Client: The site on this target sets a mixed chemical problem. Greasy leucine, phenylalanine, valine and methionine side chains sit among threonines, arginines and acidic residues. A binder has to cover the grease without stranding the charges. The target is a DOMON-like domain-containing protein from Sphingomonadaceae, and the binder is a 93-residue helical minibinder.

Target sequence: MDAVIAKRALLPFPGQSVPNIQIAAKLSRTLTDLLEIEYSVTGKVEALRVAELAVPERRDALWRTTCFEAFVRPGRAKHYREYNFAPSRNYAIYDFERYREGMAVADSAVPPRIFVDSDSDRLSVTAMVDPGDWWVAGSRWGLSAVIEDRDGGISHWALAHPSEKPDFHDPSCFALQLPAPKRS

Starting binder sequence: HVLTDAYRRAEQEYIARELRGILAEMPDNEQTRALRAAIERVIGNPGDRGRSVAEIFEHIRQLVESGRADPALMRHLIEIHILMILLQYLLRR

Here is the predicted structure of the unmutated complex.
Amino acid sequence: MDAVIAKRALLPFPGQSVPNIQIAAKLSRTLTDLLEIEYSVTGKVEALRVAELAVPERRDALWRTTCFEAFVRPGRAKHYREYNFAPSRNYAIYDFERYREGMAVADSAVPPRIFVDSDSDRLSVTAMVDPGDWWVAGSRWGLSAVIEDRDGGISHWALAHPSEKPDFHDPSCFALQLPAPKRS
Amino acid sequence: HVLTDAYRRAEQEYIARELRGILAEMPDNEQTRALRAAIERVIGNPGDRGRSVAEIFEHIRQLVESGRADPALMRHLIEIHILMILLQYLLRR
């Protein structure tokens, strides 16, 4: 039914003290050209602060605790979109005109649907995303996560860490190109 | 995160309500008849939803691959697809 189009490890920011976990992302194109992004956290998941399941809705500031994120920039454009996918199944979508500037809630975007599954040593957060016109040939994607442990420690995980501080918005972090969707 | 039985039931009732809304808007013709019947089985038969979900995925695949679904039908197929993925997730125990 679905075609896997990418698998990547998320790397912790160099030098951070991090929980005993690994994070991987698997991206698939669905039969209806949705983008499925599965974040899998394995290891000492019980040591993480993970928000309880809720009735899904849009909320700001989801990144202040454990939260998974995707970024997309069409071609060489300066503008980009940020998705936040919380383990509660809450979400947020923001459009930026350029690096951290011109932020606006993406009112016209299709809300993602988020599925969460967990057990003692695995947390899976899967987002079903309709990126619309943001996913075209040449689009670049960034994938990241903020992880809060139960002691309040924060670690930053991403495809790449080009800056001296954790910075998921850095265009150099958008390290993934995906095949164009079959339908546009 | 452990889903409670009450939460699972509430989410499944939500899915059924959404599916009824889609059936009310989706054309009823030769192209859609089998898909509509499978959706009605999901709504009306809680005990056999797993098999009906698989049938719905197959009908969606056939319609998408035919190239004959117009834009309005495609929007319905996308909505149905998302709801079936959610339902499949909820049926796991």

What kind of evidence do we have?

Consultant: Everything here, structures and binding effects alike, is computed; nothing has been measured. In the starting model, the binder's helix 4 crosses the target's strands, with Ile78, Ile82, Ile85 and Leu86 facing target Leu34, Arg113 and Phe115. Helices 1 and 3 reach the edges, where binder Glu11 pairs with target Arg89 and binder Arg61 lies on target Leu31.

Client: The first candidate changes binder tyrosine 7 to phenylalanine, on helix 1. Tyr7 hydrogen-bonds to target Arg89 and lies against it. What does losing the hydroxyl do?

Consultant: The substitution is predicted to be tolerated, with no real change, and the template stays as it is. Phe7 still rests on target Arg89 and also meets target Leu53. The hydroxyl's hydrogen bond probably contributes little here.

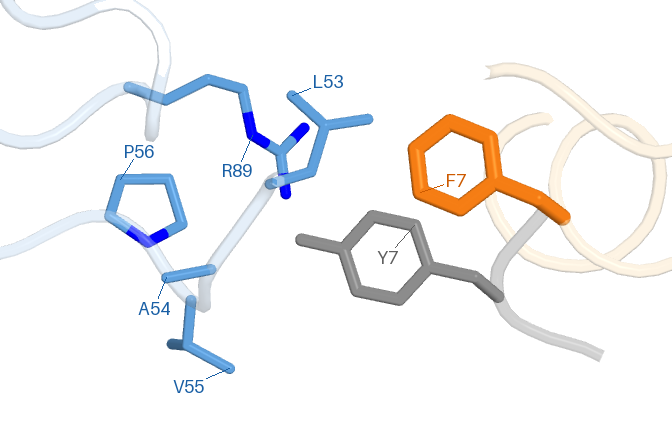
Binder tyrosine 7 to phenylalanine, gray to orange, beside target Leu53 and Arg89 in blue. Dashes in these pictures mark polar contacts in a single prediction; a bond that most other predictions lack is treated as absent in the text.

Client: The next candidate pairs tyrosine 7 to phenylalanine with isoleucine 56 to valine, on helix 3. Ile56 has no steady contact with the target.

Consultant: Computed binding stays level, so the template is again unchanged. Phe7 now touches target Leu53 but not Arg89, and Val56 remains out of contact. Trimming one greasy residue to a slightly smaller one away from the target would be expected to matter little.

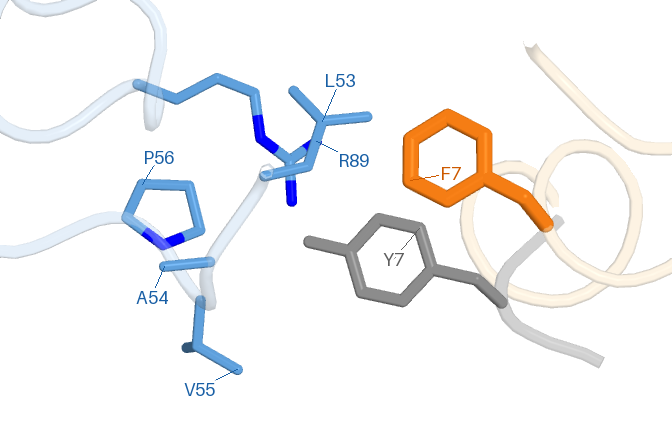
Binder tyrosine 7 to phenylalanine, shown near target Leu53 and Arg89.

Client: What about tyrosine 7 to histidine, alone? It replaces the same hydrogen bond and packing against target Arg89.

Consultant: This candidate comes out plainly ahead in the prediction, and His7 joins the template. Yet His7 makes only a faint contact with target Leu53, and the hydrogen bond to Arg89 is gone. The listed contacts don't explain the gain.

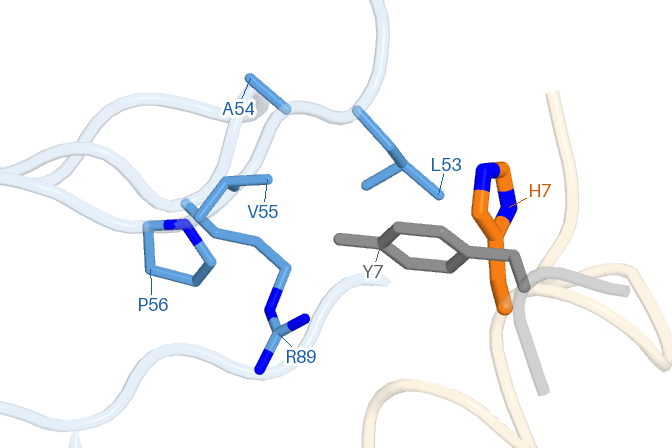
Binder tyrosine 7 to histidine, with target Leu53 and Arg89 nearby.

Client: Now two substitutions together: tyrosine 14 to lysine on helix 1, and isoleucine 78 to aspartate on helix 4. Tyr14 hydrogen-bonds to target Arg113, while Ile78 packs against target Leu34 and Asp130.

Consultant: The modelled interface deteriorates sharply, and the template keeps Tyr14 and Ile78. Neither new side chain has a reliably modelled position. Aspartate puts a negative charge beside greasy Leu34 and acidic Asp130, a likely problem, but this pair alone can't divide the blame.

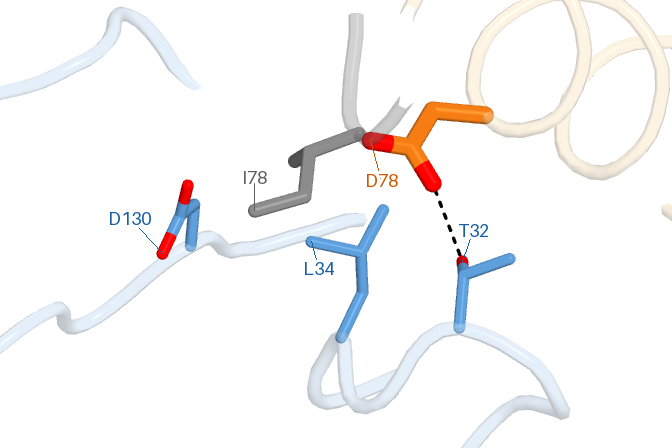
Binder isoleucine 78 to aspartate, facing target Thr32, Leu34 and Asp130.

Client: Isoleucine 60 to serine comes next, on helix 3. Ile60 only grazes target Leu31 and Thr32.

Consultant: Even so, the substitution is predicted to be severely damaging, and Ile60 stays. The model gives no dependable placement for Ser60. Serine is smaller and polar, so it probably gives up greasy cover near Leu31, though such light contact hardly accounts for so large a drop.

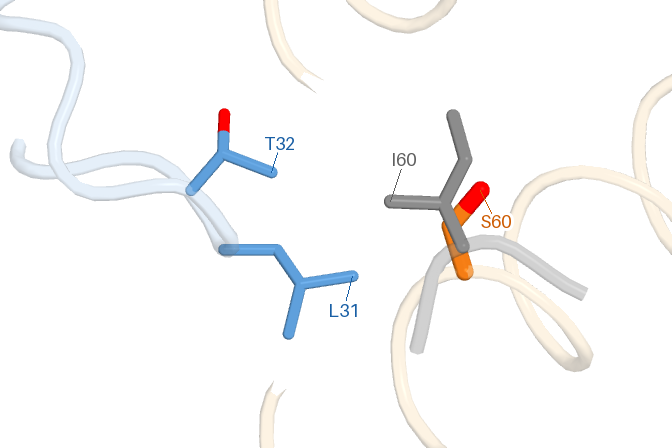
Binder isoleucine 60 to serine, near target Leu31 and Thr32.

Client: Then isoleucine 78 to glutamate, on its own. The old side chain again lies on target Leu34 and Asp130.

Consultant: Computed binding goes down steeply, and the template holds on to Ile78. Glu78 can't be placed with confidence either. As with aspartate, a negative charge is likely to sit poorly between a greasy leucine and an acid.

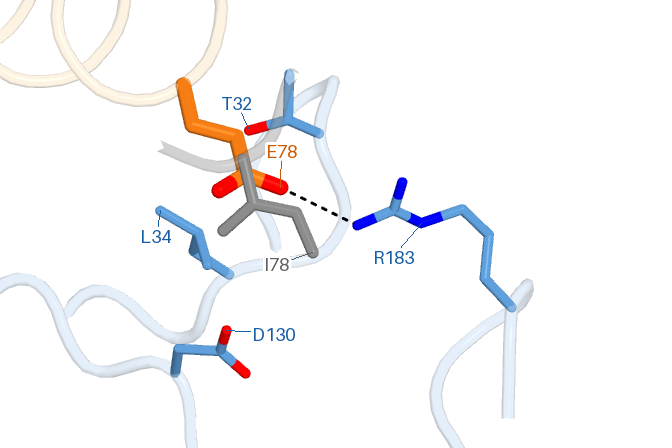
Binder isoleucine 78 to glutamate, with target Thr32, Leu34, Asp130 and Arg183 drawn.

Client: Near the end of helix 4, tyrosine 89 becomes lysine. Tyr89 packs on target Phe115, and its side chain hydrogen-bonds to the backbone of target Val116.

Consultant: The prediction is nearly even, so Tyr89 remains in the template. The binder shifts in the model. Lys89 forms a salt bridge with target Glu36 and lies along target Thr126, while binder Ile85 loses its packing on target Phe115 and Met128. These contacts show an exchange, but they don't settle why it comes out level.

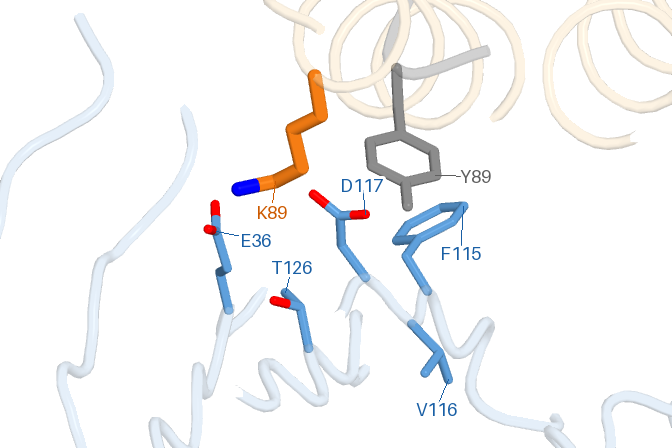
Binder tyrosine 89 to lysine, among target Glu36, Phe115, Val116, Asp117 and Thr126.

Client: Isoleucine 82 to threonine is also on helix 4. Ile82 packs on target Leu34 and Arg113.

Consultant: This one falls behind in the prediction, and Ile82 stays. The binding pose moves, and Thr82 meets target Arg113, Phe115 and Met128 but no longer Leu34. Threonine's smaller, more polar side chain is probably a weaker partner for this greasy patch.

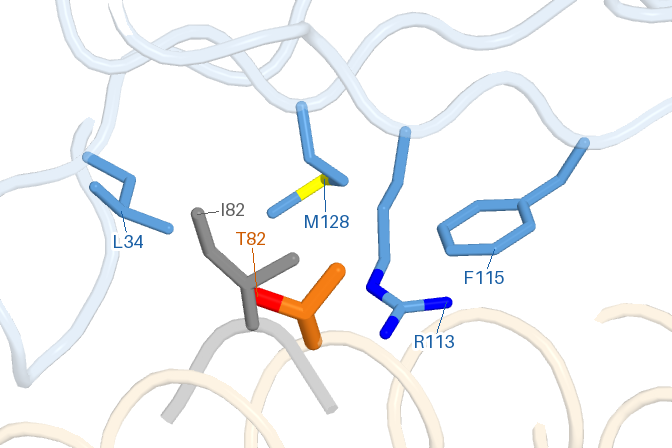
Binder isoleucine 82 to threonine, against target Leu34, Arg113, Phe115 and Met128.

Client: At the binder's first residue, in a loop, histidine 1 becomes methionine. His1 packs on target Val50 and Leu53, and its backbone hydrogen-bonds to target Ser118.

Consultant: Hardly anything moves in computed binding, and the template keeps His1. Met1 preserves all of those contacts. The backbone bond doesn't depend on the side chain, and methionine can cover the same greasy residues, which plausibly explains the tie.

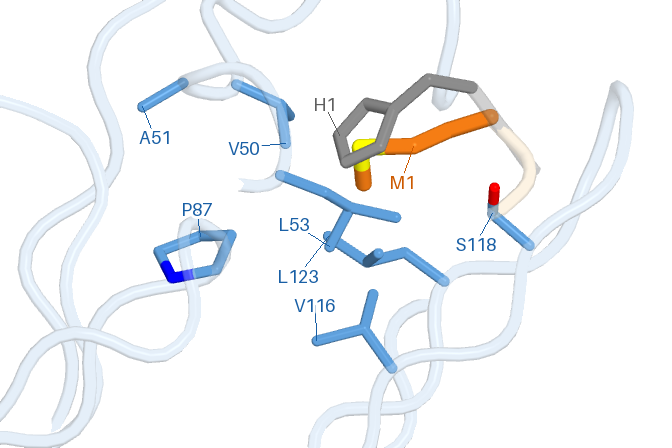
Binder histidine 1 to methionine, near target Val50, Leu53 and Ser118.

Client: Back at position 89, tyrosine goes to phenylalanine. The template's Tyr89 still packs on target Phe115 and bonds to the backbone of Val116.

Consultant: The modelled interface deteriorates, so Tyr89 is kept. Phe89 rests on target Asp117 instead and has no hydrogen bond to Val116. Phenylalanine keeps the ring but can't replace the lost polar contact, a likely part of the cost.

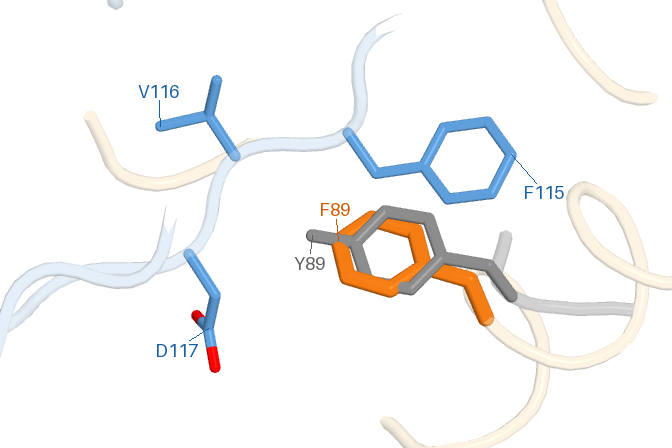
Binder tyrosine 89 to phenylalanine, beside target Phe115, Val116 and Asp117.

Client: The following candidate reverses a charge on helix 4: glutamate 79 to arginine. Glu79 has no steady contact with the target.

Consultant: Computed binding goes up clearly, and Arg79 enters the template alongside His7. Arg79 makes no steady contact either, and binder Met74 even loses its packing on target Arg183. The contacts leave this improvement unexplained.

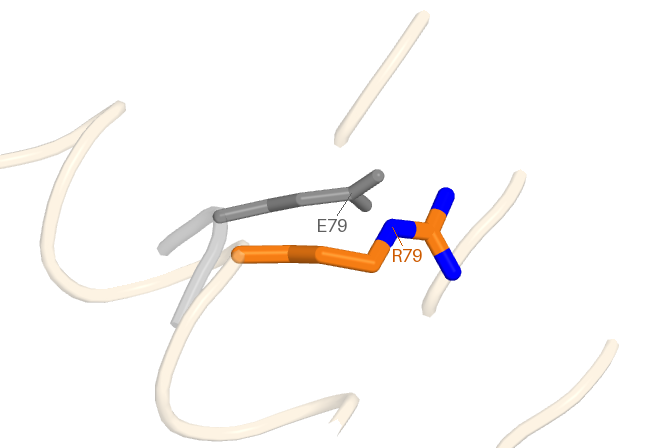
Binder glutamate 79 to arginine, with no target residue close enough to be drawn.

Client: With Arg79 in place, tyrosine 89 to lysine is asked again. Tyr89 has the same contacts as before, with target Phe115 and the backbone of Val116.

Consultant: On this template the substitution is predicted to be badly damaging, and Tyr89 stays. Lys89 again pairs with target Glu36 and now touches Phe115, but the pose shifts and binder Ile85 loses Phe115. The attractive salt bridge clearly doesn't guarantee a gain. Why the result differs so much from the earlier one isn't evident from the contacts.

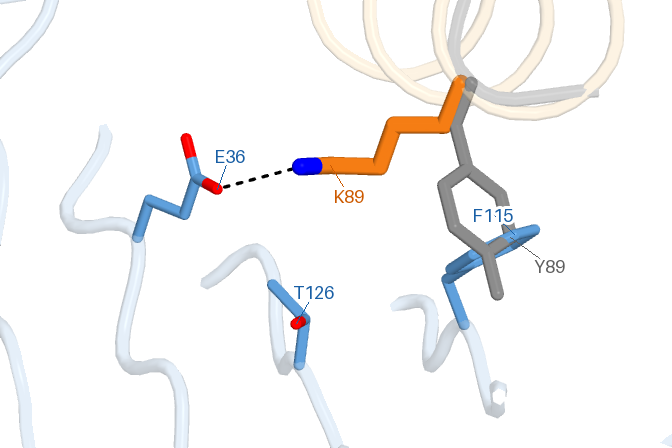
Binder tyrosine 89 to lysine on the newer template, near target Glu36, Phe115 and Thr126.

Client: Another pair: valine 64 to isoleucine on helix 3, and isoleucine 85 to methionine on helix 4. Val64 packs on target Leu31, and Ile85 on target Phe115 and Met128.

Consultant: The pair comes out behind in the prediction, and neither substitution is adopted. Ile64 holds Leu31 and adds Thr32, while Met85 keeps Met128 but loses Phe115. That lost contact may contribute, but the two effects can't be separated.

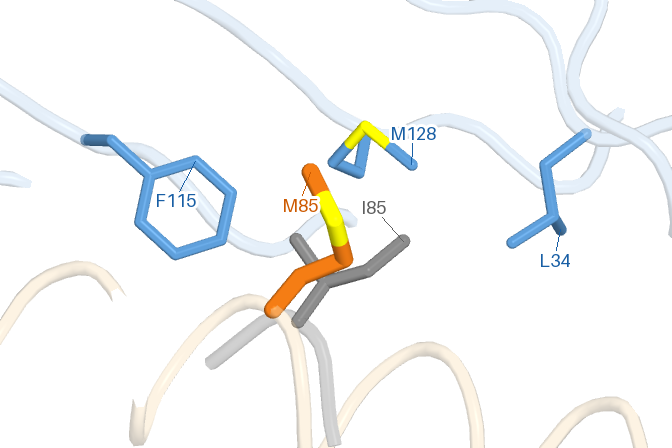
Binder isoleucine 85 to methionine, facing target Leu34, Phe115 and Met128.

Client: Next, histidine 81 to glutamate is combined with tyrosine 89 to lysine, both on helix 4. His81 packs on target Thr30, Thr32 and Leu34 and hydrogen-bonds to Thr32. Tyr89 keeps its contacts with Phe115 and Val116.

Consultant: Together they are predicted to be advantageous, and the template takes both Glu81 and Lys89. In a shifted pose, Glu81 hydrogen-bonds to target Thr30 and Thr32 and to the backbone of Leu31 and Thr32. It also sits near target Asp2, a like charge. Lys89 pairs with target Glu36 and packs on Phe115. The extra hydrogen bonds may outweigh the repulsion, but Glu81 hasn't been tested alone, so the credit belongs to the pair.

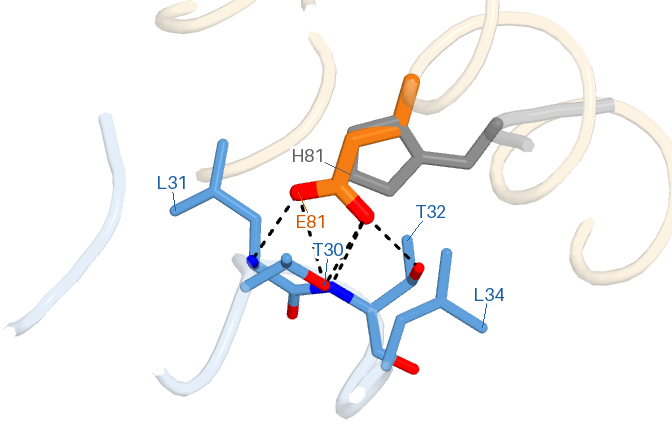
Binder histidine 81 to glutamate, with target Thr30, Leu31, Thr32 and Leu34.

Client: On helix 3, arginine 61 becomes valine. Arg61 lies against target Leu31.

Consultant: Computed binding drops, and Arg61 is retained. Val61 still touches Leu31, so the contact itself survives. A shorter side chain probably covers less of that leucine.

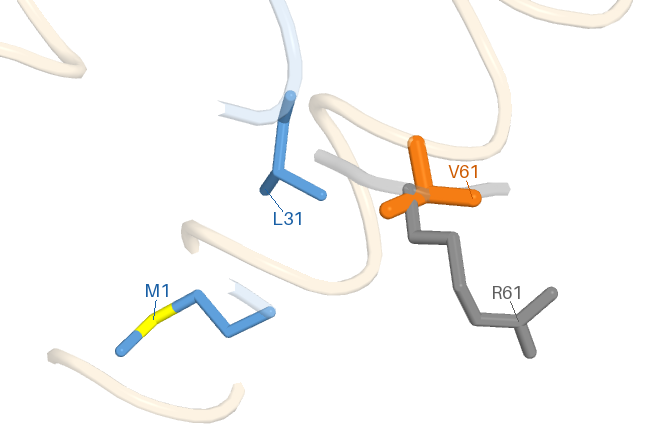
Binder arginine 61 to valine, near target Met1 and Leu31.

Client: Two more substitutions arrive together: proline 27 to alanine in a loop, and isoleucine 78 to valine on helix 4. Pro27 has no steady target contact, while Ile78 packs on target Thr32 and Leu34.

Consultant: The combination is predicted to be neutral, and the template stays put. Val78 keeps both contacts, and Ala27 makes none. Valine is still greasy and uncharged, which probably helps it stand in for isoleucine.

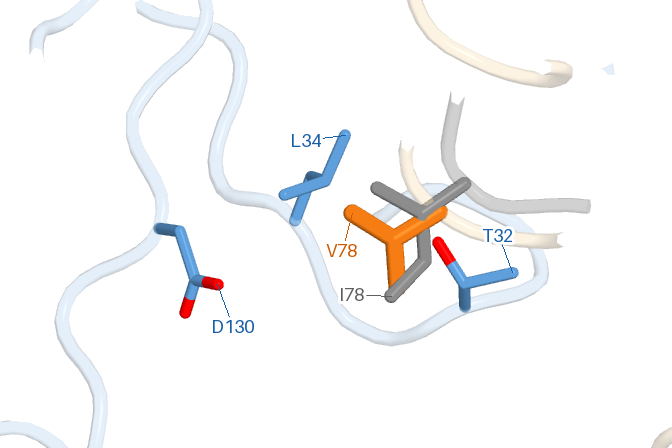
Binder isoleucine 78 to valine, beside target Thr32, Leu34 and Asp130.

Client: And tyrosine 14 to arginine, on helix 1? In the current template, Tyr14 packs on target Arg113.

Consultant: The modelled interface improves, and Arg14 is carried forward. Arg14 has no steady target contact, but binder Glu18 now forms a salt bridge with target Arg113, and binder Ile82 and Leu86 pack on target Met128. Two arginines repel, so Arg14 may leave Arg113 to its acidic partner.

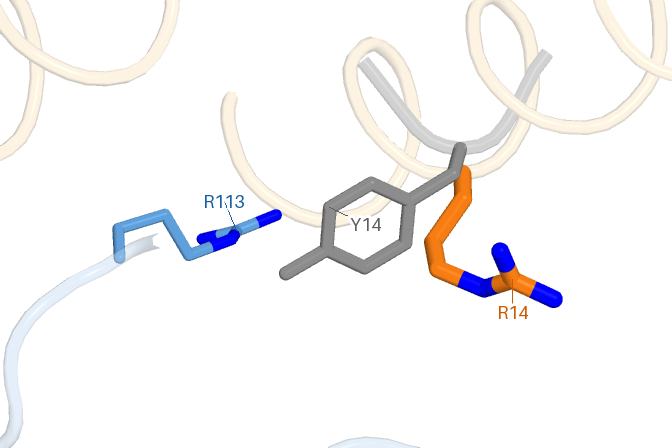
Binder tyrosine 14 to arginine, near target Arg113.

Client: If that closes the series, which design stands at the end?

Consultant: It is this last template, carrying His7, Arg14, Arg79, Glu81 and Lys89. It is predicted to bind far better than the starting design, and its modelled interface is confident.

Final binder sequence: HVLTDAHRRAEQERIARELRGILAEMPDNEQTRALRAAIERVIGNPGDRGRSVAEIFEHIRQLVESGRADPALMRHLIRIEILMILLQKLLRR

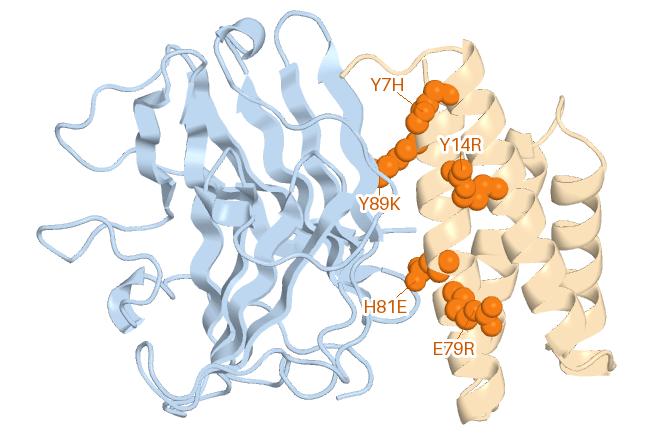
The whole final complex, with the target pale blue, the binder pale orange and the side chains that differ from the start as orange spheres.

Client: So what does this target want from a binder?

Consultant: The predictions favor a greasy core on helix 4. Ile78 covers target Thr32 and Leu34, Ile82 covers Leu34, Arg113 and Met128, and Leu86 covers Arg113, Phe115 and Met128. Position 78 needs an uncharged aliphatic side chain: valine is tolerated alongside the change at 27, whereas glutamate alone is very costly. Threonine at 82 is also disfavored. Isoleucine at 85 looks the safer choice, though methionine was tried there only with a change at 64.

On helix 3, the predictions favor isoleucine over serine at 60 and arginine over valine at 61, both near target Leu31.

Around that core, charges work best when matched. In the final model, binder Glu11 pairs with target Arg89, Glu18 with Arg113, and Lys89 with Glu36. Lysine at 89 still depends on its surroundings: it is neutral or harmful beside His81, but part of a gain with Glu81. Position 81 can use a side chain that hydrogen-bonds to target Thr30 and Thr32, with that same doubt about shared credit.

Histidine at 7 and arginine at 14 and 79 are favored too, despite little or no direct contact, so a contact list alone is an incomplete guide. Above all, avoid placing an acid against target Leu34 and Asp130, or trimming the greasy cover on helices 3 and 4 to small polar residues.